# Changing a minibinder against a Bacillota thioesterase domain-containing protein

The binder covers a patch of strands and adjoining loops on its target, a thioesterase domain-containing protein from Bacillota. Nonpolar side chains lie across this surface, beside a positively charged stretch of arginine and lysine. All structures and binding effects described here are computed, and none is measured.

Target sequence: MGKVKTTEEIKKMEEEIRQNIKEIESRQPDHLYQKLKMEFYDWDYEERSVTVRYPVLDWELNHMKSMHGGIIASAIDTTSGITTSHFANHTITPTISININYLSPAMDGDAMLVKAKIDRMGKRLVNLTTNCYSENSGNVIATATVNFMLVGKQ

Starting binder sequence: SNSGGLSPEQLEELVDQILPDAELFIDEVANGLNDEEAGALVGDPDYTISDVIDDLEIIAEVFPKNAEQAQRLVVAGKVAKAQSEAREAQ

The two are predicted to dock like this:
């Protein structure tokens, strides 16, 4: 990490994350990113993490009234990309792999907090741990490891 | 991020580019170069020994065909890093 950042620099970095989320949602209206209804939740400069809130929406439910595993995977991929883009200076991040353990359901009436933390970032590759938590209970919905390639700038 | 990933050919090409560069970088740091000098030789003056080790550790985890070679290079990289740090402390 570099030198200790000022309060104003931290606020500017946070605003960059919030604006990136809005840009992702607006880039392709009526596509997945817009339909997920992503909300910035928190971030940590020293940990290199971003947390995004995903409400559990009716269209996402499987027959058991919980968020479909594929939607959970999409939230993991998207949050990991947001985190990497921010800390890797807006590098393009093709997905190499996402490895998920599904541990408890994301139920109707809840929201999923997805926290993506960069564990290891080289020059050409990045590895993240991205975990999902119930907003209501704090229970772990899923754990994941994510690997991206770093290719150029956006 | 981009969904859909890379083709097997693109993944192989990526690893084929990283491994030789990483090996040269590590050898040159072990021979006394700093990160900037070693990075310049592989065409990336912003590359650091820590970045090299991080790339190699990811390769060792993600690409089974390359894991043994990548792990060998991780060990060599960590040794070179320790040598470089010892030089800077003097």
């Amino acid at each position: 990490m570099g030198k200790v950042k000022t309060t104003e620099e931290i606020k500017k970095m946070e605003e960059e994350i919030r604006q990136n989320i809005k840009e992702i949602e607006s880039r392709q209206p009526d596509h997945l990113y817009q339909k997920l209804k992503m909300e910035f939740y928190d971030w940590d400069y020293e940990e290199r993490s971003v947390t995004v809130r995903y409400p559990v929406l009716d269209w996402e439910l499987n027959h058991m009234k919980s968020m479909h595993g594929g939607i959970i995977a999409s939230a993991i991929d998207t949050t990991s990309g947001i985190t990497t883009s921010h800390f890797a200076n807006h590098t393009i991040t093709p997905t190499i792999s996402i490895n998920i353990n599904y541990l408890s359901p994301a139920m109707d009436g809840d929201a999923m907090l997805v926290k993506a933390k960069i564990d290891r970032m080289g020059k050409r590759l990045v590895n993240l741990t991205t975990n999902c938590y119930s907003e209501n209970s704090g229970n772990v919905i899923a754990t994941a490891t994510v690997n991206f390639m770093l290719v150029g700038k956006q | 991020s981009n969904s859909g990933g890379l083709s097997p050919e693109q993944l192989e090409e990526l690893v084929d580019q990283i491994l030789p560069d990483a090996e040269l970088f590590i050898d040159e740091v072990a021979n006394g170069l700093n990160d900037e000098e070693a990075g310049a030789l592989v065409g990336d003056p912003d590359y650091t020994i820590s970045d090299v080790i991080d790339d190699l550790e990811i390769i060792a985890e993600v690409f089974p065909k390359n894991a043994e070679q990548a792990q060998r290079l991780v060990v060599a990289g960590k040794v070179a890093k320790a040598q470089s740090e010892a030089r800077e402390a003097q």

The binder's third helix lies along the target from Arg120 to Asn127, while its first helix and N-terminal loop reach target Pro94, Arg124, Leu125 and Met149. Each step changes the incumbent, the best design so far, and is compared with it. Below, residues belong to the binder unless assigned to the target.

## Step 1: Leu29, Glu65 and Glu71

The changes are leucine in place of Val29 in helix 1, and glutamate in place of both Lys65 and Gln71 in helix 4. None of the original residues steadily contacts the target.

The variant ranks about level with the incumbent, which stays. The new residues also lack steady contacts, which probably explains the indifference.

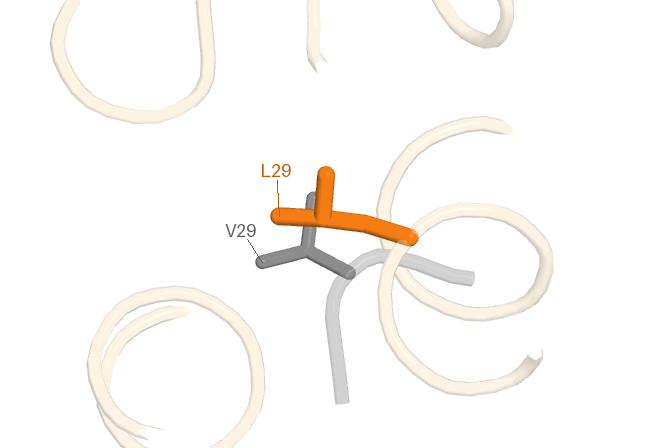
Leucine in place of Val29, with no target residue near enough to draw; close-ups show old side chains gray, new ones orange and target residues blue. Only one of the repeated predictions is pictured each time, with dashes for its possible hydrogen bonds; only those that persist from model to model count as bonds in the text.

## Step 2: Phe11 and Glu54

This step puts phenylalanine in place of Leu11 in helix 1 and glutamate in place of Asp54 in helix 3. Leu11 grazes target Ile96. Asp54 rests against target Met121 and forms a salt bridge with target Arg120.

Predicted affinity is essentially unchanged, and neither change is kept. Phe11 meets target Thr95, Ile96 and Met149, Glu54 preserves aspartate's charge and contacts, and Tyr47 reaches target Arg124. The added contacts bring no evident benefit.

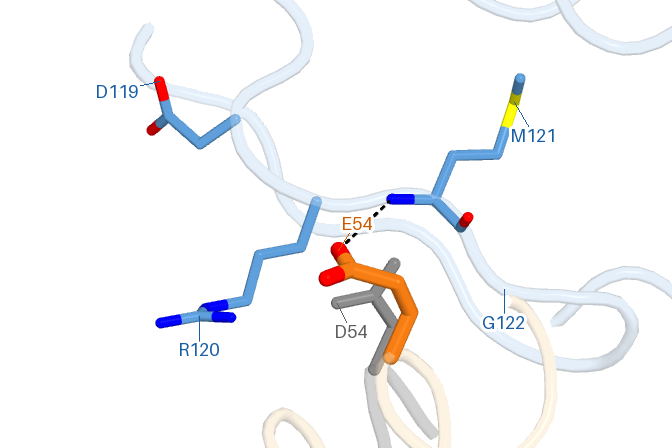
Glutamate in place of Asp54, beside target Arg120 and Met121.

## Step 3: Lys1, Arg3 and Gln58

The variant has lysine in place of Ser1, arginine in place of Ser3 and glutamine in place of Ile58. The N-terminal serines only brush the target, whereas Ile58, in helix 3, sits against target Arg120, Leu125, Val126 and Asn127.

It scores far below the incumbent and is dropped. Lys1 and Arg3 gain contacts, and Gln58 hydrogen-bonds to the target's Asn127 and the backbone of its Gly122 and Leu125. However, Ile18, Asp51 and Asp54 lose some packing. Burying a polar amide may cost more than its hydrogen bonds repay, though the N-terminal changes could contribute.

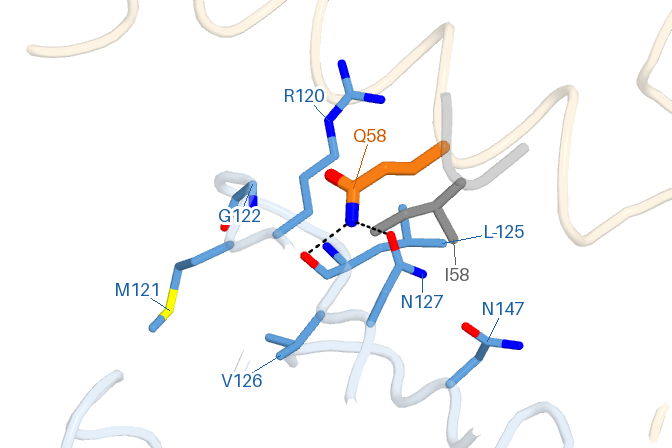
Glutamine in place of Ile58, among target Arg120, Gly122, Leu125 and Asn127.

## Step 4: Phe5 and Asp57

Next come phenylalanine in place of Gly5, a loop residue skimming target Thr95, and aspartate in place of Glu57, a helix 3 residue salt-bridged to target Arg120.

The ranking hardly moves, so the incumbent stands. Phe5 lies against target Thr95, and Gly4 gains a backbone hydrogen bond there. Positions 54 and 57 both lose their salt bridges to target Arg120. Either gains offset losses, or those bridges matter little.

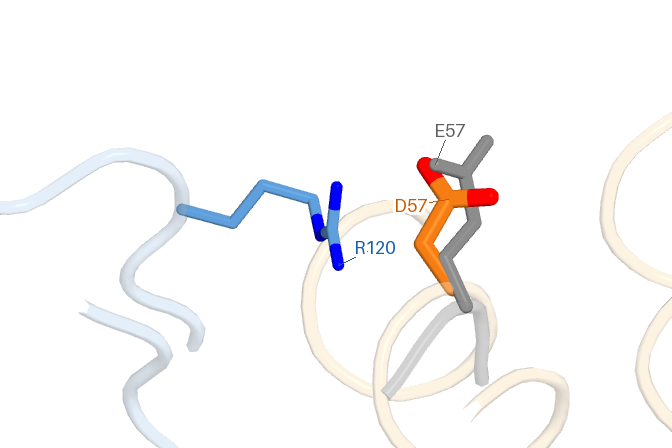
Aspartate in place of Glu57, beside target Arg120.

## Step 5: Gln46 and Lys47

The loop before helix 3 receives glutamine in place of Asp46 and lysine in place of Tyr47. Tyr47 leans on target Lys123, which Asp46 only grazes.

Predicted affinity decreases sharply, and the pair is discarded. The variant cannot be placed reliably on the target. Removing an acid and an aromatic ring while adding positive charge plausibly suits target Lys123 and Arg124 poorly.

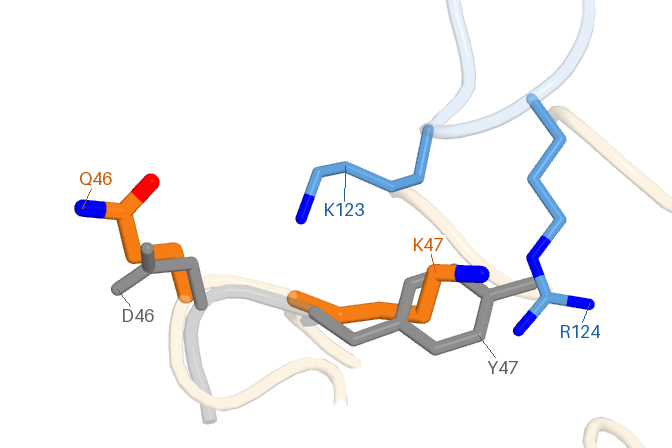
Glutamine in place of Asp46 and lysine in place of Tyr47, overlaid on the earlier design's pose near target Lys123 and Arg124.

## Step 6: Val18 and Leu54

Here valine in place of Ile18, in helix 1, accompanies leucine in place of Asp54. Ile18 touches target Arg124 and Leu125, and Asp54 touches target Arg120 and Met121.

The variant scores about even with the incumbent and is not adopted. Its pose shifts: Val18 retains target Arg124, Leu54 only skims target Asn127, and Asp44, Tyr47 and Asp51 lose contacts with target Gly122 or Lys123. New contacts from Gly5, Leu6 and Gln10 to target Thr95, Ile96 and Met149 may compensate.

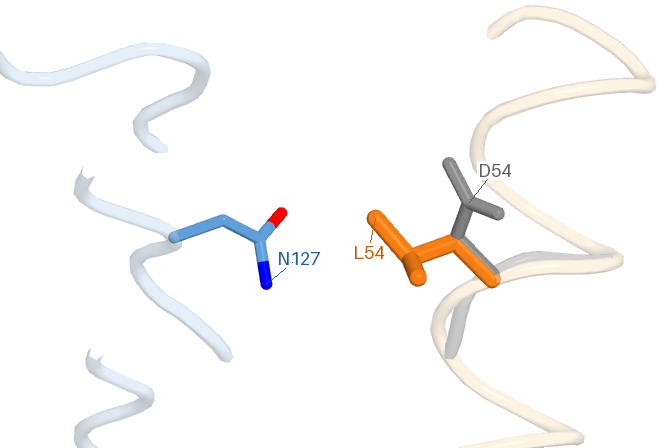
Leucine in place of Asp54 near target Asn127, with the old binder overlaid on the new pose.

## Step 7: Asn3 and Tyr14

The changes are asparagine in place of Ser3, which brushes target Thr95, and tyrosine in place of Leu14, which meets target Met149 from helix 1.

Predicted affinity increases, and this becomes the incumbent. Asn3 hydrogen-bonds to the backbone of target Thr95. Tyr14 lies against target Met149 and Arg124 and hydrogen-bonds to the target backbone at Arg124 and Leu150. Asp21 and Tyr47 also close in on target Arg124. Tyrosine likely helps by preserving nonpolar contact while adding a hydroxyl, but its share cannot be separated from that of Asn3.

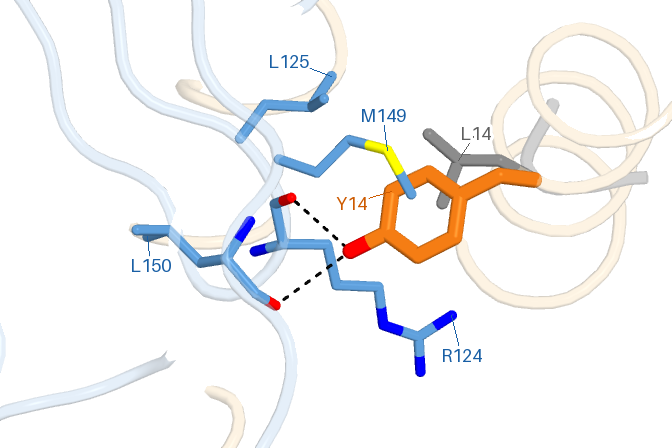
Tyrosine in place of Leu14, with target Arg124, Leu125, Met149 and Leu150.

## Step 8: His2 and Trp54

This variant carries histidine in place of Asn2 and tryptophan in place of Asp54. In the incumbent, Asn2 hydrogen-bonds backbone to backbone with target Thr95, and Asp54 pairs with target Arg120.

It ranks much lower and is set aside. His2 makes only glancing contacts, Ser1 leaves target Phe148, and Trp54 retains only target Met121. Since losing the salt bridge is tolerated in steps 4 and 6, a loosened N-terminus or tryptophan's bulk seems the likelier cause.

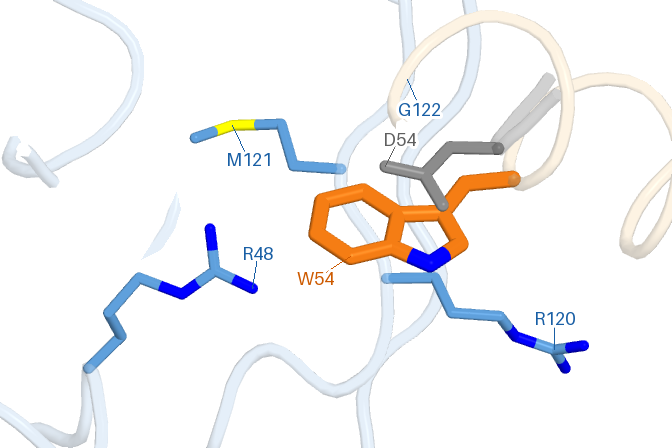
Tryptophan in place of Asp54, near target Arg48, Arg120 and Met121.

## Step 9: Ser2 and Met55

Serine in place of Asn2, the partner of target Thr95, comes with methionine in place of Asp55. From helix 3, Asp55 hydrogen-bonds to the backbone of target Lys123, Arg124 and Leu125.

The design scores far below the incumbent, which remains. No dependable pose emerges. A carboxylate can accept hydrogen bonds from a loop's backbone amides in a way methionine cannot, so an anchor is probably lost, although Ser2 may share responsibility.

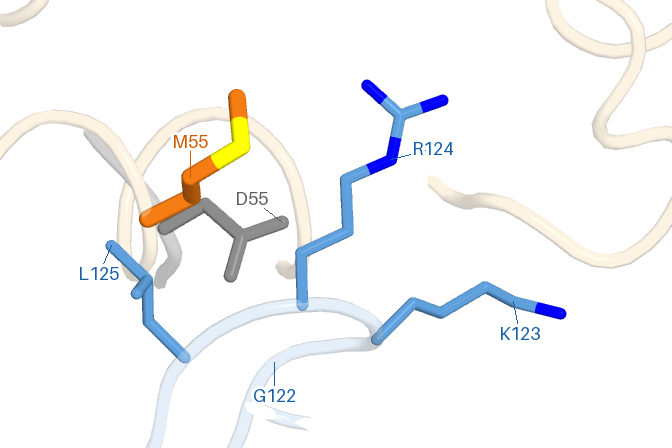
Methionine in place of Asp55, beside target Gly122 through Leu125.

## Step 10: Tyr2 and Lys51

This step puts tyrosine in place of Asn2 and lysine in place of Asp51. Asn2 bonds to target Thr95, while Asp51, in helix 3, rests against target Gly122 and Lys123.

A large decrease in predicted affinity rules the pair out. The binder adopts a different pose, with Tyr2 only brushing the target and Lys51 reaching the backbone of target Leu150 and Gly152. Charge reversal beside the basic loop, loss of the Asn2 bond, or both may disfavor the original arrangement.

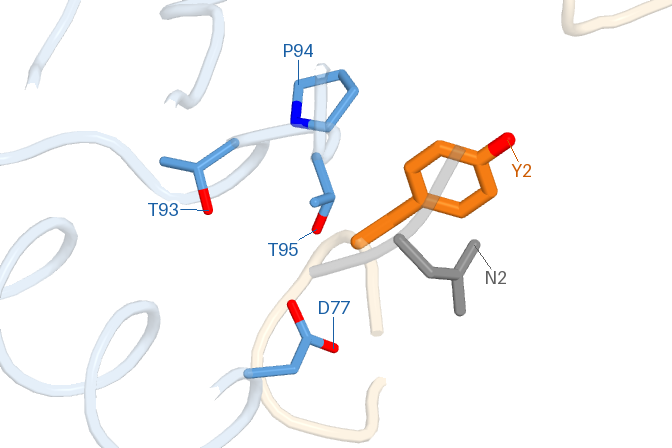
Tyrosine in place of Asn2, near target Asp77, Thr93, Pro94 and Thr95.

## Step 11: Lys28 and Ala41

Helix 1 takes lysine in place of Glu28, and helix 2 takes alanine in place of Leu41. Neither original residue has a lasting target contact.

The variant ranks higher and becomes the incumbent. The new residues make no steady contact either, though Tyr14 now touches target Val151. The contacts do not clearly explain the gain, which might arise within the binder's own fold.

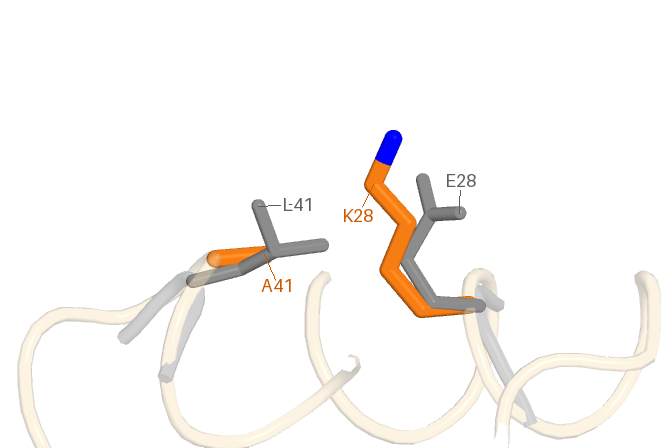
Lysine in place of Glu28 and alanine in place of Leu41, with no target residue in drawing range.

## Step 12: Thr27 and Leu29

The changes are threonine in place of Asp27 and leucine in place of Val29, both helix 1 positions without steady target contacts.

Predicted affinity stays about the same, and neither is carried forward. Both remain off the interface. The backbone bond between Asn2 and target Thr95 reappears in this model, without evident advantage.

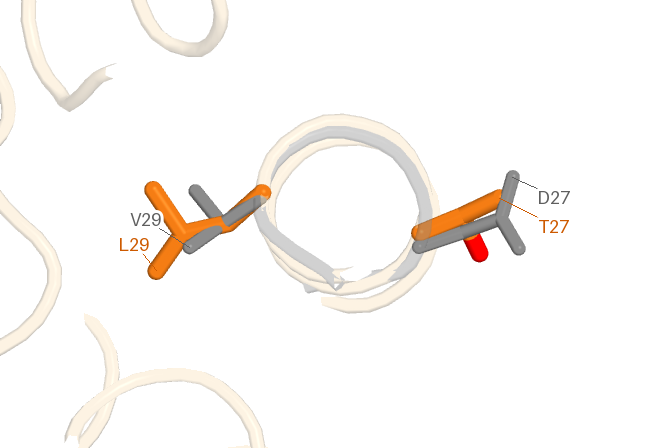
Threonine in place of Asp27 and leucine in place of Val29, with no target residue close enough to show.

## Step 13: Tyr58 and Asp61

Helix 3 receives tyrosine in place of Ile58 and aspartate in place of Glu61. Ile58 covers the target strands around Leu125, while Glu61 just reaches target Asn127.

The design ranks far lower and is dropped. Its position on the target is uncertain. The ring may be too large for the space isoleucine fills, though Asp61 is not tested separately.

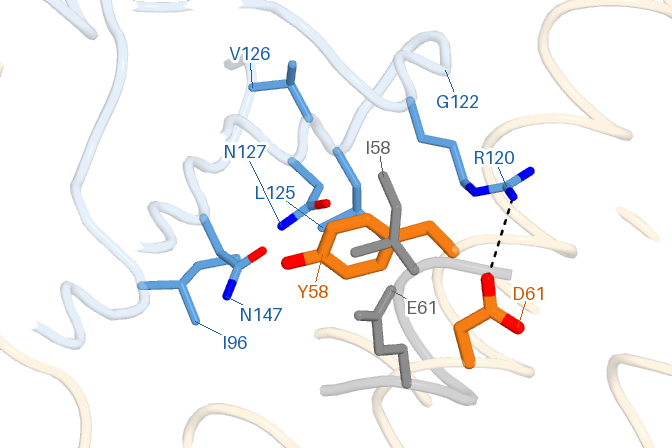
Tyrosine in place of Ile58 and aspartate in place of Glu61, with target Arg120, Leu125, Asn127 and Asn147.

## Step 14: Ile11, Ser30 and Asp66

This step combines isoleucine in place of Leu11, serine in place of Ala30 and aspartate in place of Asn66. Leu11 now touches target Met149. Ala30 in helix 1 and Asn66 in helix 4 have no steady target partner.

It scores above the incumbent and replaces it. Ile11 contacts both target Ile96 and Met149, while the other two stay off the interface. Its branched shape may fit this nonpolar patch better. However, Phe11 reaches the same residues without benefit in step 2, so the remote changes may matter too.

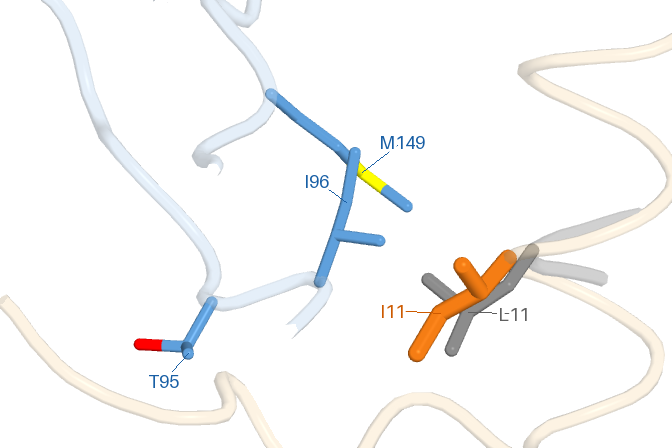
Isoleucine in place of Leu11, with target Thr95, Ile96 and Met149.

## Step 15: Asn1, Leu2 and Ala58

The variant has asparagine in place of Ser1, leucine in place of Asn2 and alanine in place of Ile58. Ser1 hydrogen-bonds to the backbone of target Thr93 and touches target Phe148. Asn2 pairs with target Thr95, and Ile58 spans the target strands.

Predicted affinity decreases steeply, so the incumbent holds. Asn1 makes only faint contacts, the Leu2 backbone bonds to target Asp77 instead of target Thr95, and Ala58 keeps only target Leu125. An underfilled interface and a displaced N-terminus are both plausible causes.

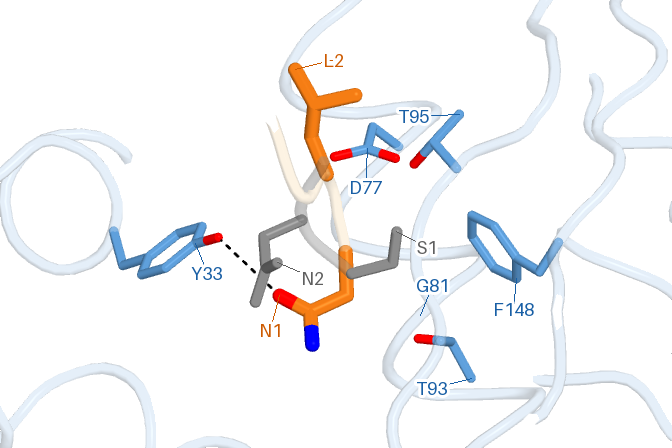
Asparagine in place of Ser1 and leucine in place of Asn2, near target Asp77, Thr93, Thr95 and Phe148.

## Step 16: Glu44 and Tyr58

Glutamate in place of Asp44 accompanies tyrosine in place of Ile58. Asp44, in a loop, forms salt bridges with target Lys123 and Arg124, and Ile58 contacts target Arg120 and Leu125 through Asn127.

The variant scores far below the incumbent and is discarded. It yields no trustworthy pose. Glu44 preserves the charge, and Tyr58 is shared with step 13, so crowding by the ring is the likelier explanation.

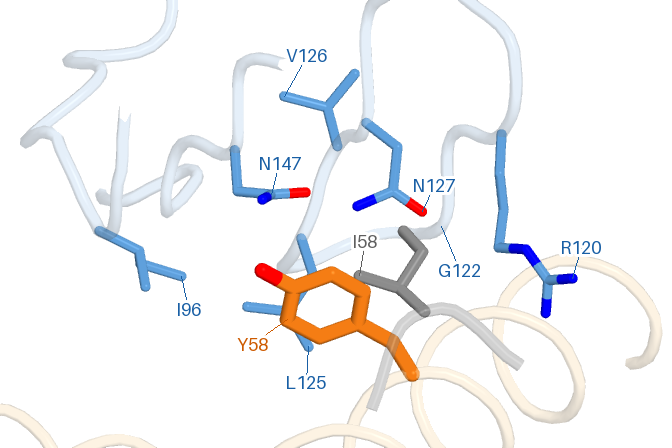
Tyrosine in place of Ile58, among target Arg120, Leu125, Val126 and Asn127.

## The resulting design

The best design is the incumbent from step 14, which ranks far higher than the start and has a confidently predicted interface. It carries Asn3, Ile11, Tyr14, Lys28, Ser30, Ala41 and Asp66, although the Asn3 hydrogen bond is no longer among its steady contacts.

Final binder sequence: SNNGGLSPEQIEEYVDQILPDAELFIDKVSNGLNDEEAGAAVGDPDYTISDVIDDLEIIAEVFPKDAEQAQRLVVAGKVAKAQSEAREAQ

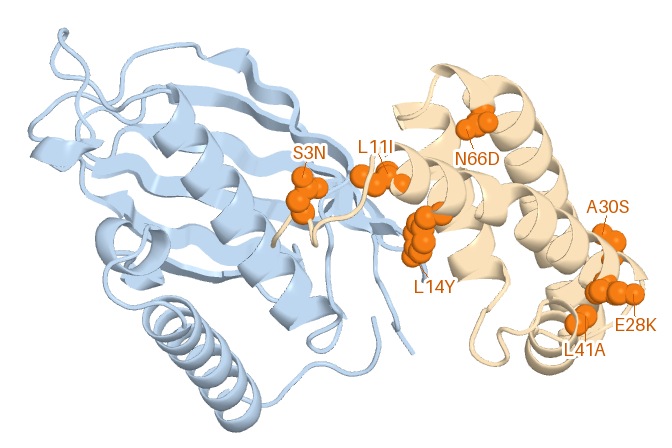
The final complex, with the target pale blue, the binder pale orange and side chains that differ from the start as orange spheres.

## What this target wants

The predictions favor a medium-sized nonpolar side chain at position 58, over target Leu125, and aspartate at 55, against the backbone of target Lys123 through Leu125. Around that basic loop they favor acids at 21, 44 and 51, with tyrosine at 47. In helix 1, they favor tyrosine at 14, combining packing with hydrogen bonds, and nonpolar isoleucine at 11, near target Ile96 and Met149. Ser1 and Asn2 hold the modelled N-terminus along target Thr93 and Thr95. The salt bridges to target Arg120 appear more negotiable.

Because changes always come in groups, these preferences are inferences. The predictions argue against polar, tiny or aromatic residues at 58, methionine at 55, tryptophan at 54, lysine at 47 or 51, and replacing Asn2. Extra contacts alone do not reliably increase predicted affinity.